# A minibinder against an FeS cluster biogenesis domain-containing protein

Target, an FeS cluster biogenesis domain-containing protein: MENSDITLSEAAAKRIAQIVAADAGKQALRVSVEGGGCSGFSYKFDLAENPADDDIVIARGDAKVLIDSMSVIYMAGSEIDFVDNLLGQSFQIKNPNAVASCGCGTSFSI

Starting binder: NRRVEIFNIARRYLRDALRAGKMSKRVARRDLRRLRAAVRHYERRLAARGDASGEERRDAREMLRKFRAIRREVRRLLAQ

The predicted pose of the binder on its target:
């Protein structure tokens, strides 16, 4: 499944490029939707060496994001952002399918 | 309703990919776990006092029925 509706903010792309440049052998950020948590779903972020068979690749500049085909269904239309504020640094997912999310954006419900 | 629609798309994807042989058993187990978590979330909402609308209750019951059906099918295919 291909889905061009998922995007990266400029801030997220810059941060991903920095992280993968510093970690030999890693080429991309993997974002996945896992079940569980207090809101029913949560986002998981991992550094990845290679795409899996069912990954969609989202690229912006030197940054690549891998999202598996089922996670793409839950994330359709999302923007992957990076926020650096007084509480810390985090990737945040702005997901139009979500009706609720927890604090830093690591949990959500549909 | 959007949540039921998203659940149905995800369920169809899992069923169709598995039947077509385009999905490994490991990926199928991962995806079944994700569907189970979605249903458990809505089961908890159905059980909660005072926060579920009539539509939300109907949606959750429908999703539960469909999850139970796909779980049986996936378990059967994985046992082979």
């Amino acid at each position: 499944m291909e889905n061009s509706d998922i995007t990266l903010s400029e801030a997220a792309a810059k941060r991903i490029a920095q992280i993968v440049a510093a970690d030999a052998g890693k080429q991309a950020l993997r974002v996945s939707v896992e079940g569980g948590g207090c809101s029913g779903f949560s986002y998981k972020f991992d550094l990845a060496e290679n795409p899996a068979d069912d990954d969609i690749v989202i690229a912006r500049g030197d940054a690549k994001v891998l999202i598996d085909s089922m996670s793409v269904i839950y994330m359709a239309g999302s923007e992957i952002d990076f926020v650096d504020n007084l509480l810390g640094q985090s990737f945040q997912i702005k997901n139009p399918n979500a009706v609720a999310s927890c604090g830093c954006g690591t949990s959500f419900s549909i | 309703n959007r949540r039921v629609e998203i659940f149905n798309i995800a369920r169809r994807y899992l069923r169709d990919a598995l039947r077509a042989g385009k999905m490994s058993k490991r990926v199928a187990r991962r995806d079944l776990r994700r569907l189970r978590a979605a249903v458990r979330h809505y089961e908890r909402r159905l059980a909660a006092r005072g926060d579920a609308s009539g539509e939300e209750r109907r949606d959750a019951r429908e999703m539960l029925r469909k999850f139970r059906a796909i779980r049986r099918e996936v378990r059967r295919l994985l046992a082979q």

All structures and binding effects here are model predictions, so experiments might show something different.

## Helix 1 and the ends of the binder

Step 1 makes the binder substitution R3K, which scores below the starting design. R3, in helix 1, rests against the target's terminal I110 and hydrogen-bonds to its backbone. The lysine variant cannot be placed reliably on the target, suggesting that positive charge alone does not replace arginine's broad guanidinium group. The starting design remains the parent, the design on which each step builds.

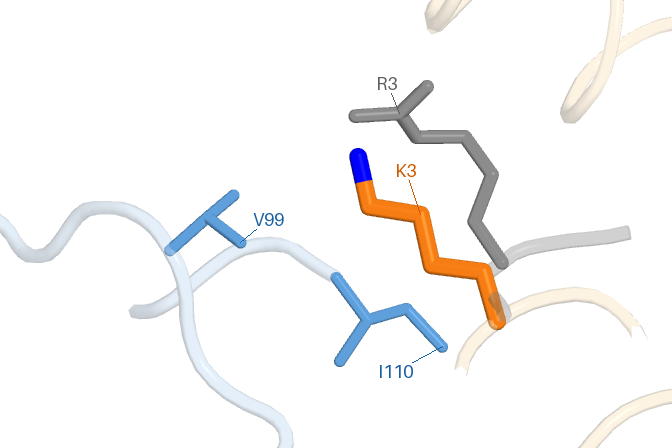
R3K near target V99 and I110, with the old side chain gray, the new one orange and target residues blue. Only one of the repeated predictions is pictured each time, with dashes for its possible hydrogen bonds; the text follows the consensus of the predictions, so the two can differ.

Step 2, R3Y, also scores below the parent. The binding arrangement is again uncertain, so an aromatic ring with a hydroxyl appears to be no substitute for arginine's reach and hydrogen bonding at target I110.

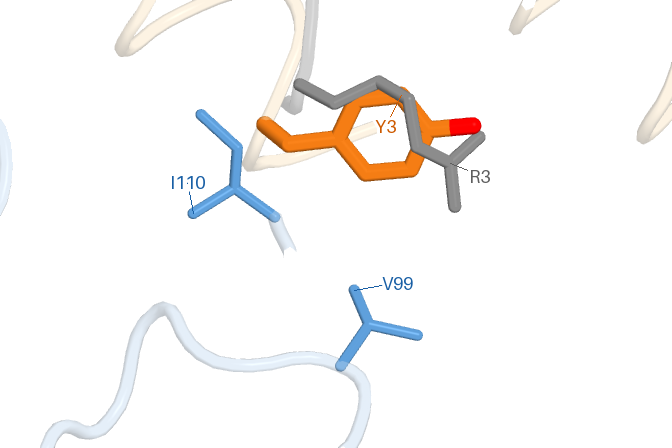
R3Y beside target V99 and I110.

Step 3 combines R2S, Y13I and R30E and is predicted to destabilize the complex. In the parent, R2 hydrogen-bonds to target N97, Y13 covers target S69, M70 and I73, and R30 forms salt bridges with target D54 and D68. A glutamate could repel those aspartates, but without a dependable structure, no single substitution can be blamed.

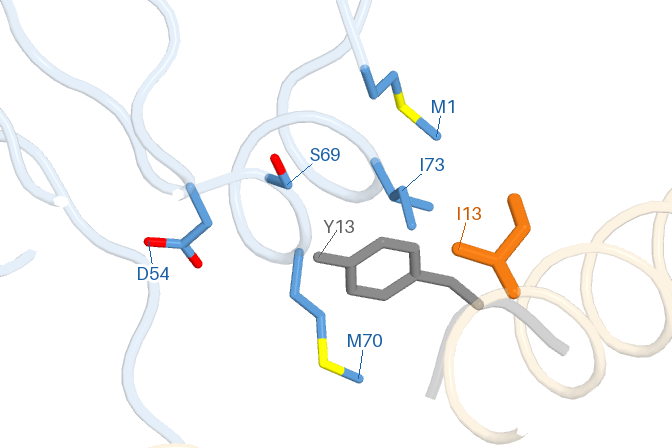
Y13I laid onto the parent's pose, with target M1, D54, S69, M70 and I73.

Step 4, I9K, scores far above the parent and replaces it. Both side chains lie against target I73, so the contacts do not explain the gain. Lysine may keep the packing through its hydrocarbon stem while its charged tip suits the solvent and a generally acidic target.

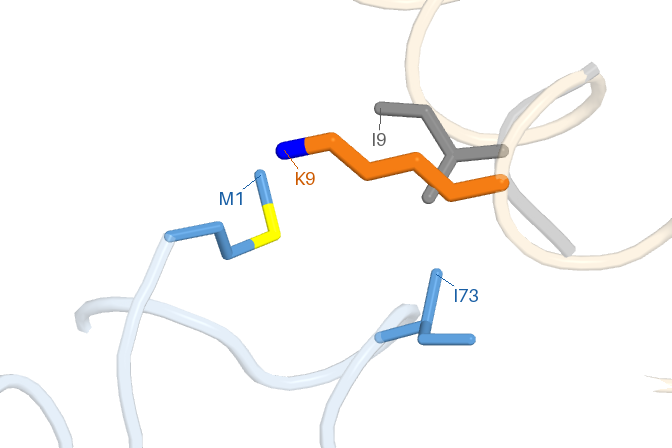
I9K with target M1 and I73.

In step 5, R2W is predicted to destabilize the complex strongly. R2 hydrogen-bonds to target N97 and leans on it, whereas the tryptophan variant has no well-defined placement. A rigid, bulky ring may fit this polar loop poorly.

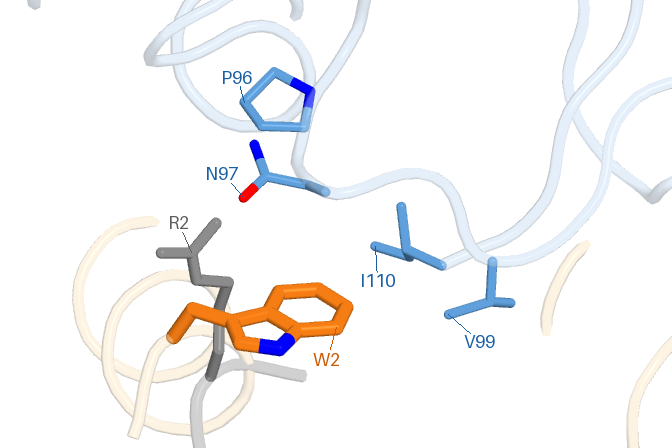
R2W near target P96, N97, V99 and I110.

Step 6, Q80R, scores above the parent and is carried forward with K9. Neither residue at the binder's C-terminus makes a lasting target contact. Elsewhere, binder D31 comes near the like-charged target D54, which hardly explains an improvement. Long-range attraction to the acidic target is one possibility.

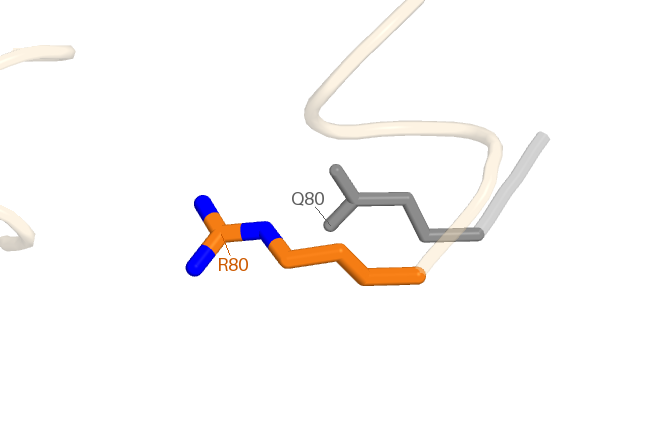
Q80R, with the old binder laid onto the new pose and no target residue close enough to draw.

## Around the target helix and its acidic neighbours

Step 7 brings K9R, L35K and A38V together and scores far below the parent. R9 stays on target I73 and adds a hydrogen bond to the backbone of target N3. K35 trades leucine's contact with target M70 for a hydrogen bond to target Y74, while V38, like alanine, touches target F41. Placing a charge by the nonpolar M70 may cost more than the new bonds return, though this step does not isolate that effect.

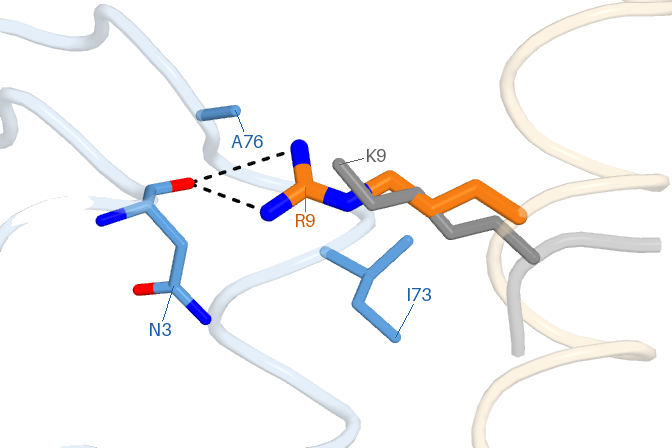
K9R with target N3, I73 and A76.

Step 8, H41F, is predicted to destabilize the complex. H41, in helix 2, touches G40 in the target's glycine-rich loop. Phenylalanine reaches target S39 as well, but binder A10 loses contact with target Y74. The loop's exposed backbone may prefer a polar ring.

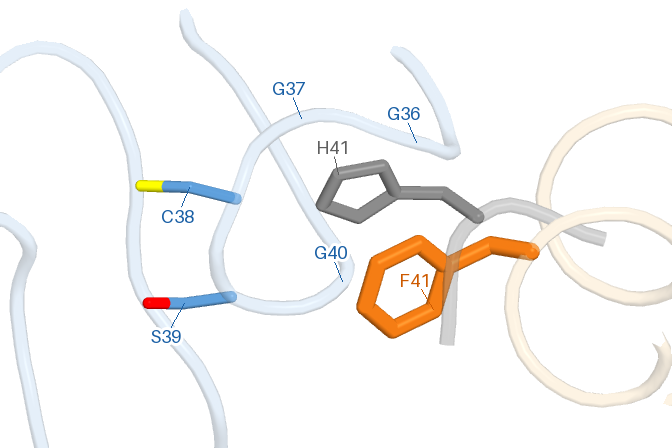
H41F beside target G36 through G40, with the old binder laid onto the new pose.

With R34Q, step 9 scores far below the parent. Glutamine preserves the hydrogen bond to the backbone of target V33 but gives up the salt bridges to target E34 and D68 and the contact with target M70. Charge pairing therefore seems to be much of what arginine contributes here.

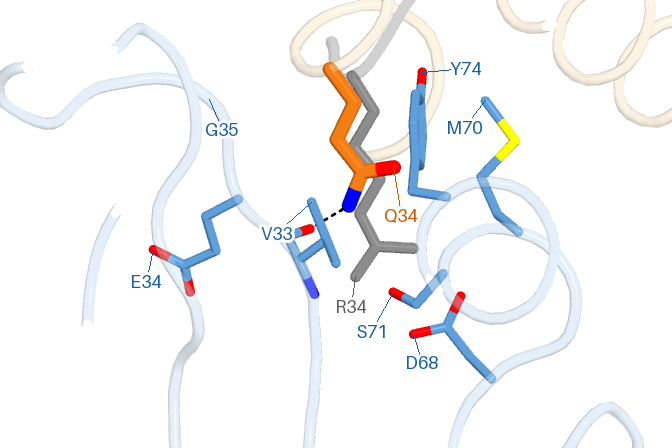
R34Q among target V33, E34, D68 and M70.

Step 10, K9L, is predicted to destabilize the complex greatly. Leucine only grazes target I73, which lysine lies against. Since isoleucine touches I73 and also does much worse than lysine, the position probably favors a long, charged side chain over a branched hydrophobic one.

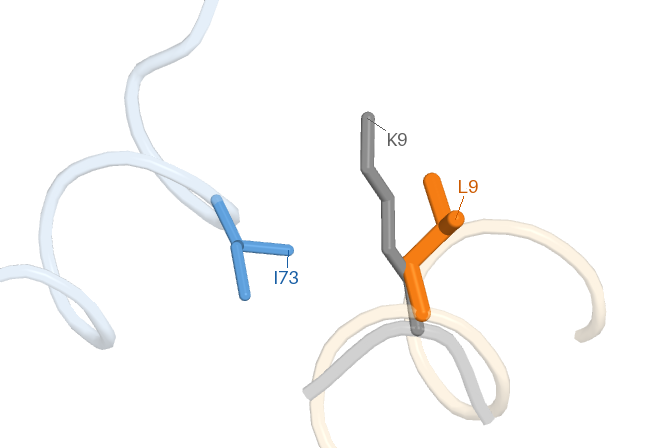
K9L next to target I73.

Step 11 introduces D31H and scores far below the parent. Binder D31 looks unfavorable because it sits near target D54 and D68, and histidine removes that like-charge pairing while still touching target M70. However, binder R30 loses its salt bridge and packing with target D68, and binder R34 leaves M70. The aspartate may help position these neighbouring arginines.

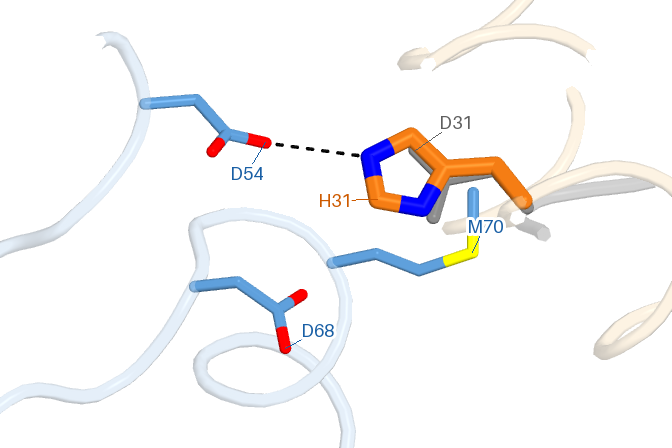
D31H with target D54, D68 and M70.

In step 12, R3H, D31G and L35A together are predicted to destabilize the complex severely. They shorten the side chain that holds target I110 and trim those lying on target M70, and no trustworthy arrangement emerges. Glycine may also loosen helix 2, but the individual effects cannot be separated.

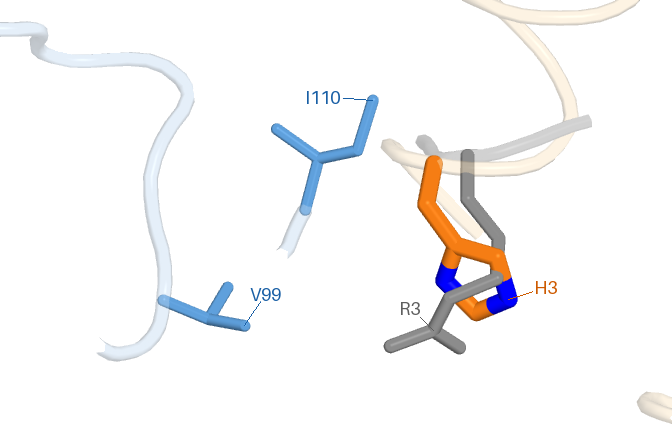
R3H near target V99 and I110.

Step 13, L35M, scores below the parent. Either residue meets target M70, and binder H41 gains a contact with target S39, so the contacts give no clear reason. Leucine may simply fit with less flexibility to give up.

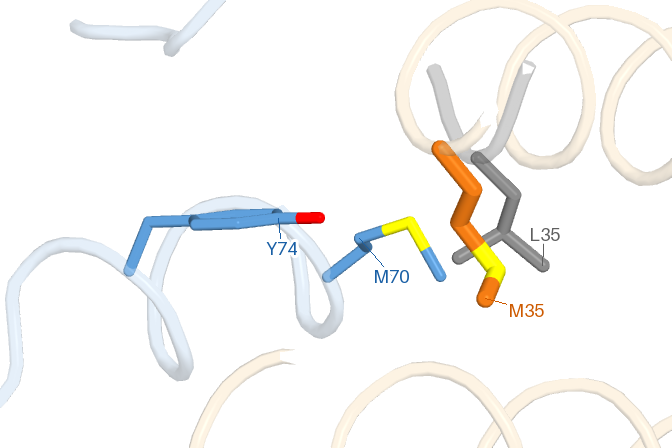
L35M beside target M70 and Y74.

Step 14, D31Q, is predicted to destabilize the complex. Glutamine stays on target M70 and hydrogen-bonds to target D68, and new contacts appear elsewhere, including binder F7 with target I110. Yet binder R30 loses its salt bridge to D68, and binder A10 leaves target I73 and Y74. That bridge also breaks with histidine, supporting the idea that D31 helps orient R30.

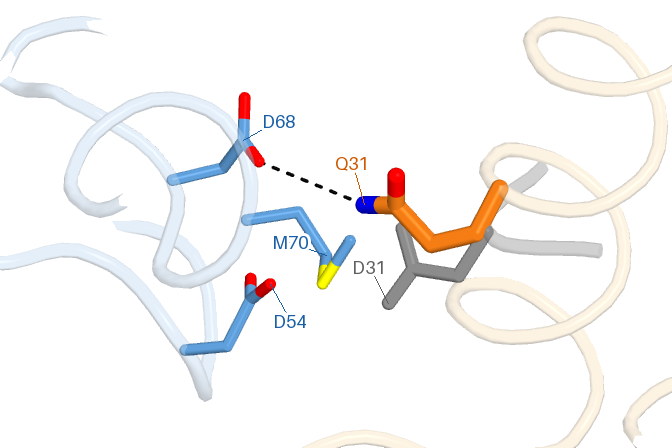
D31Q with target D54, D68 and M70.

## Helices 1 and 2 near target F41 and Y74

Step 15 combines L14R, A38G and H41M and scores far below the parent. In the parent, L14 brushes target M70, A38 touches target F41, and H41 meets target G40. The variant's placement is too uncertain to read. A charge near M70, a more flexible helix and the loss of histidine are all possible causes.

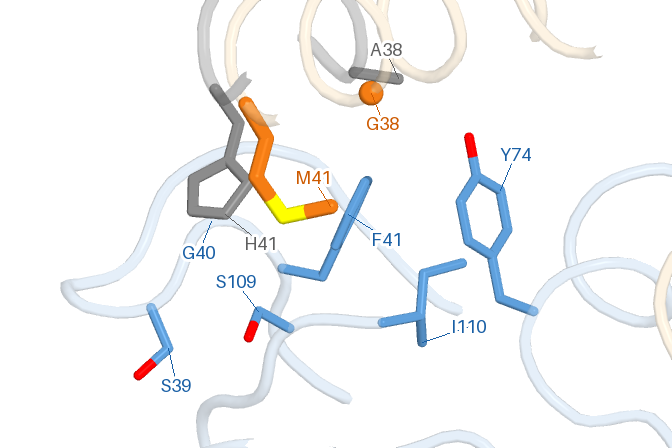
H41M and A38G with target S39, G40, F41 and Y74.

In step 16, I6T is predicted to destabilize the complex sharply. Isoleucine nestles among target Y74, N97 and I110. Threonine keeps Y74 and I110 but loses N97, and binder R2's hydrogen bond to N97 goes too. The larger, nonpolar side chain probably helps seat the start of helix 1.

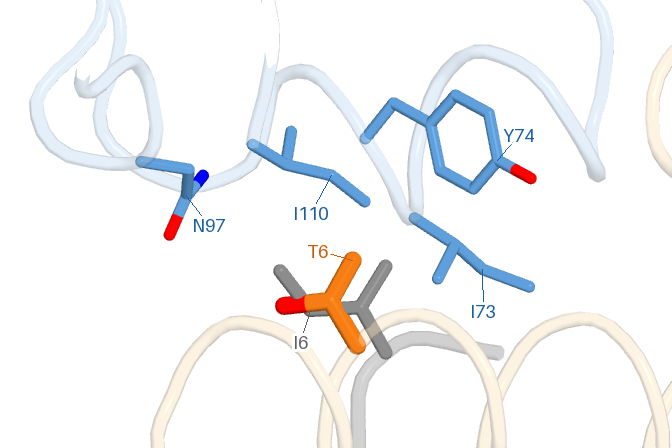
I6T among target I73, Y74, N97 and I110.

Step 17, with R2L, R3Q and Y13W, scores far below the parent. It replaces the arginines that hydrogen-bond to target N97 and I110 and enlarges the ring lying across target M1, S69, M70 and I73. No reliable binding geometry results. This fits the earlier sensitivity of binder positions 2 and 3, but leaves the effect of Y13W alone unknown.

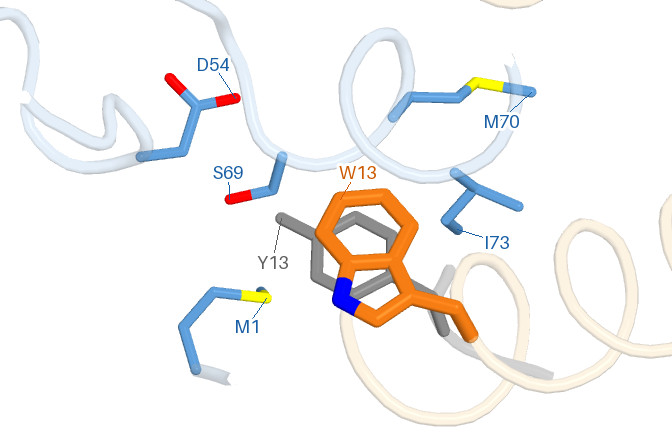
Y13W with target M1, D54, S69, M70 and I73.

Step 18 makes R36E, A38F and A69E, which together are predicted to stabilize the complex and are all kept. Where A38 touches only target F41, F38 spreads across target E34, G35, F41 and Y74, although binder A10 loses its contact with Y74. Binder positions 36 and 69, in helices 2 and 3, have no persistent target contact before or after. The ring filling space beside the target's aromatics is a plausible explanation, but it is not tested alone.

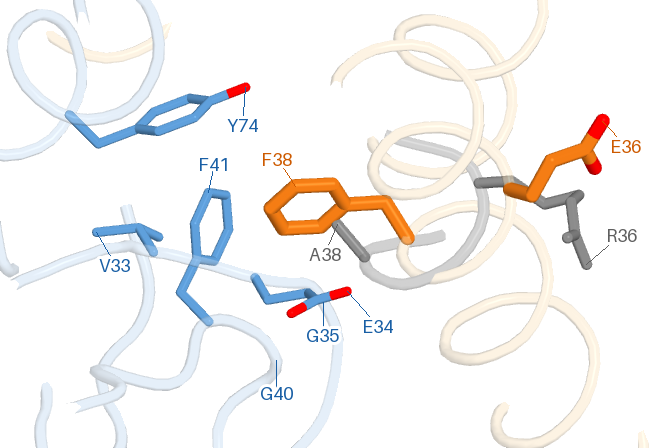
A38F and R36E, with the old binder laid onto the new pose and target E34, G35, F41 and Y74 among the residues drawn.

## The interface as a whole

The best design comes from step 18. It carries I9K, R36E, A38F, A69E and Q80R, scores far above the start, and has a confidently predicted interface.

Final binder: NRRVEIFNKARRYLRDALRAGKMSKRVARRDLRRLEAFVRHYERRLAARGDASGEERRDAREMLRKFREIRREVRRLLAR

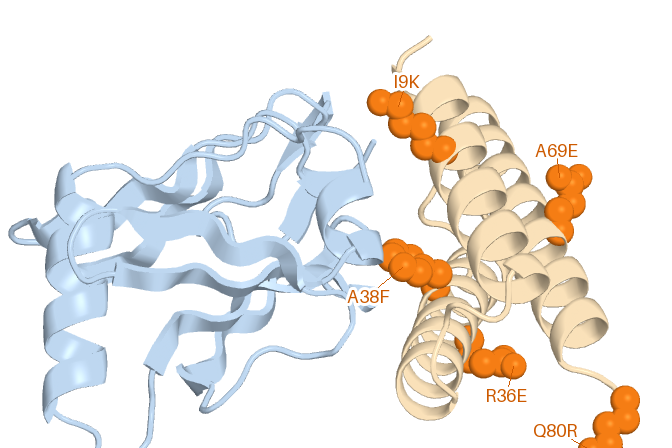
The whole final complex, with the target pale blue, the binder pale orange and side chains that differ from the start as orange spheres.

On binder helix 1, the predictions favor arginines at positions 2 and 3, facing target N97 and I110, and isoleucine at 6 beside target Y74. They favor lysine at 9 against target I73, the substitution behind the largest gain. Binder Y13 covers the target helix, though it is only ever changed alongside other residues.

On helix 2, the favored pattern is arginine at 30 and 34 for the target's acidic patch, with aspartate kept at 31. Leucine at 35 and histidine at 41 are preferred to the replacements tried. Phenylalanine at 38 is favored in company with glutamates at 36 and 69, and away from the interface, so is arginine at 80.

The predictions argue against replacing the N-terminal arginines, neutralizing position 34, putting a small polar residue at 6 or using a branched hydrophobic residue at 9. They also caution against removing the apparent repulsion at binder D31: the single substitutions that relieve it cost a neighbouring salt bridge and score below the parent.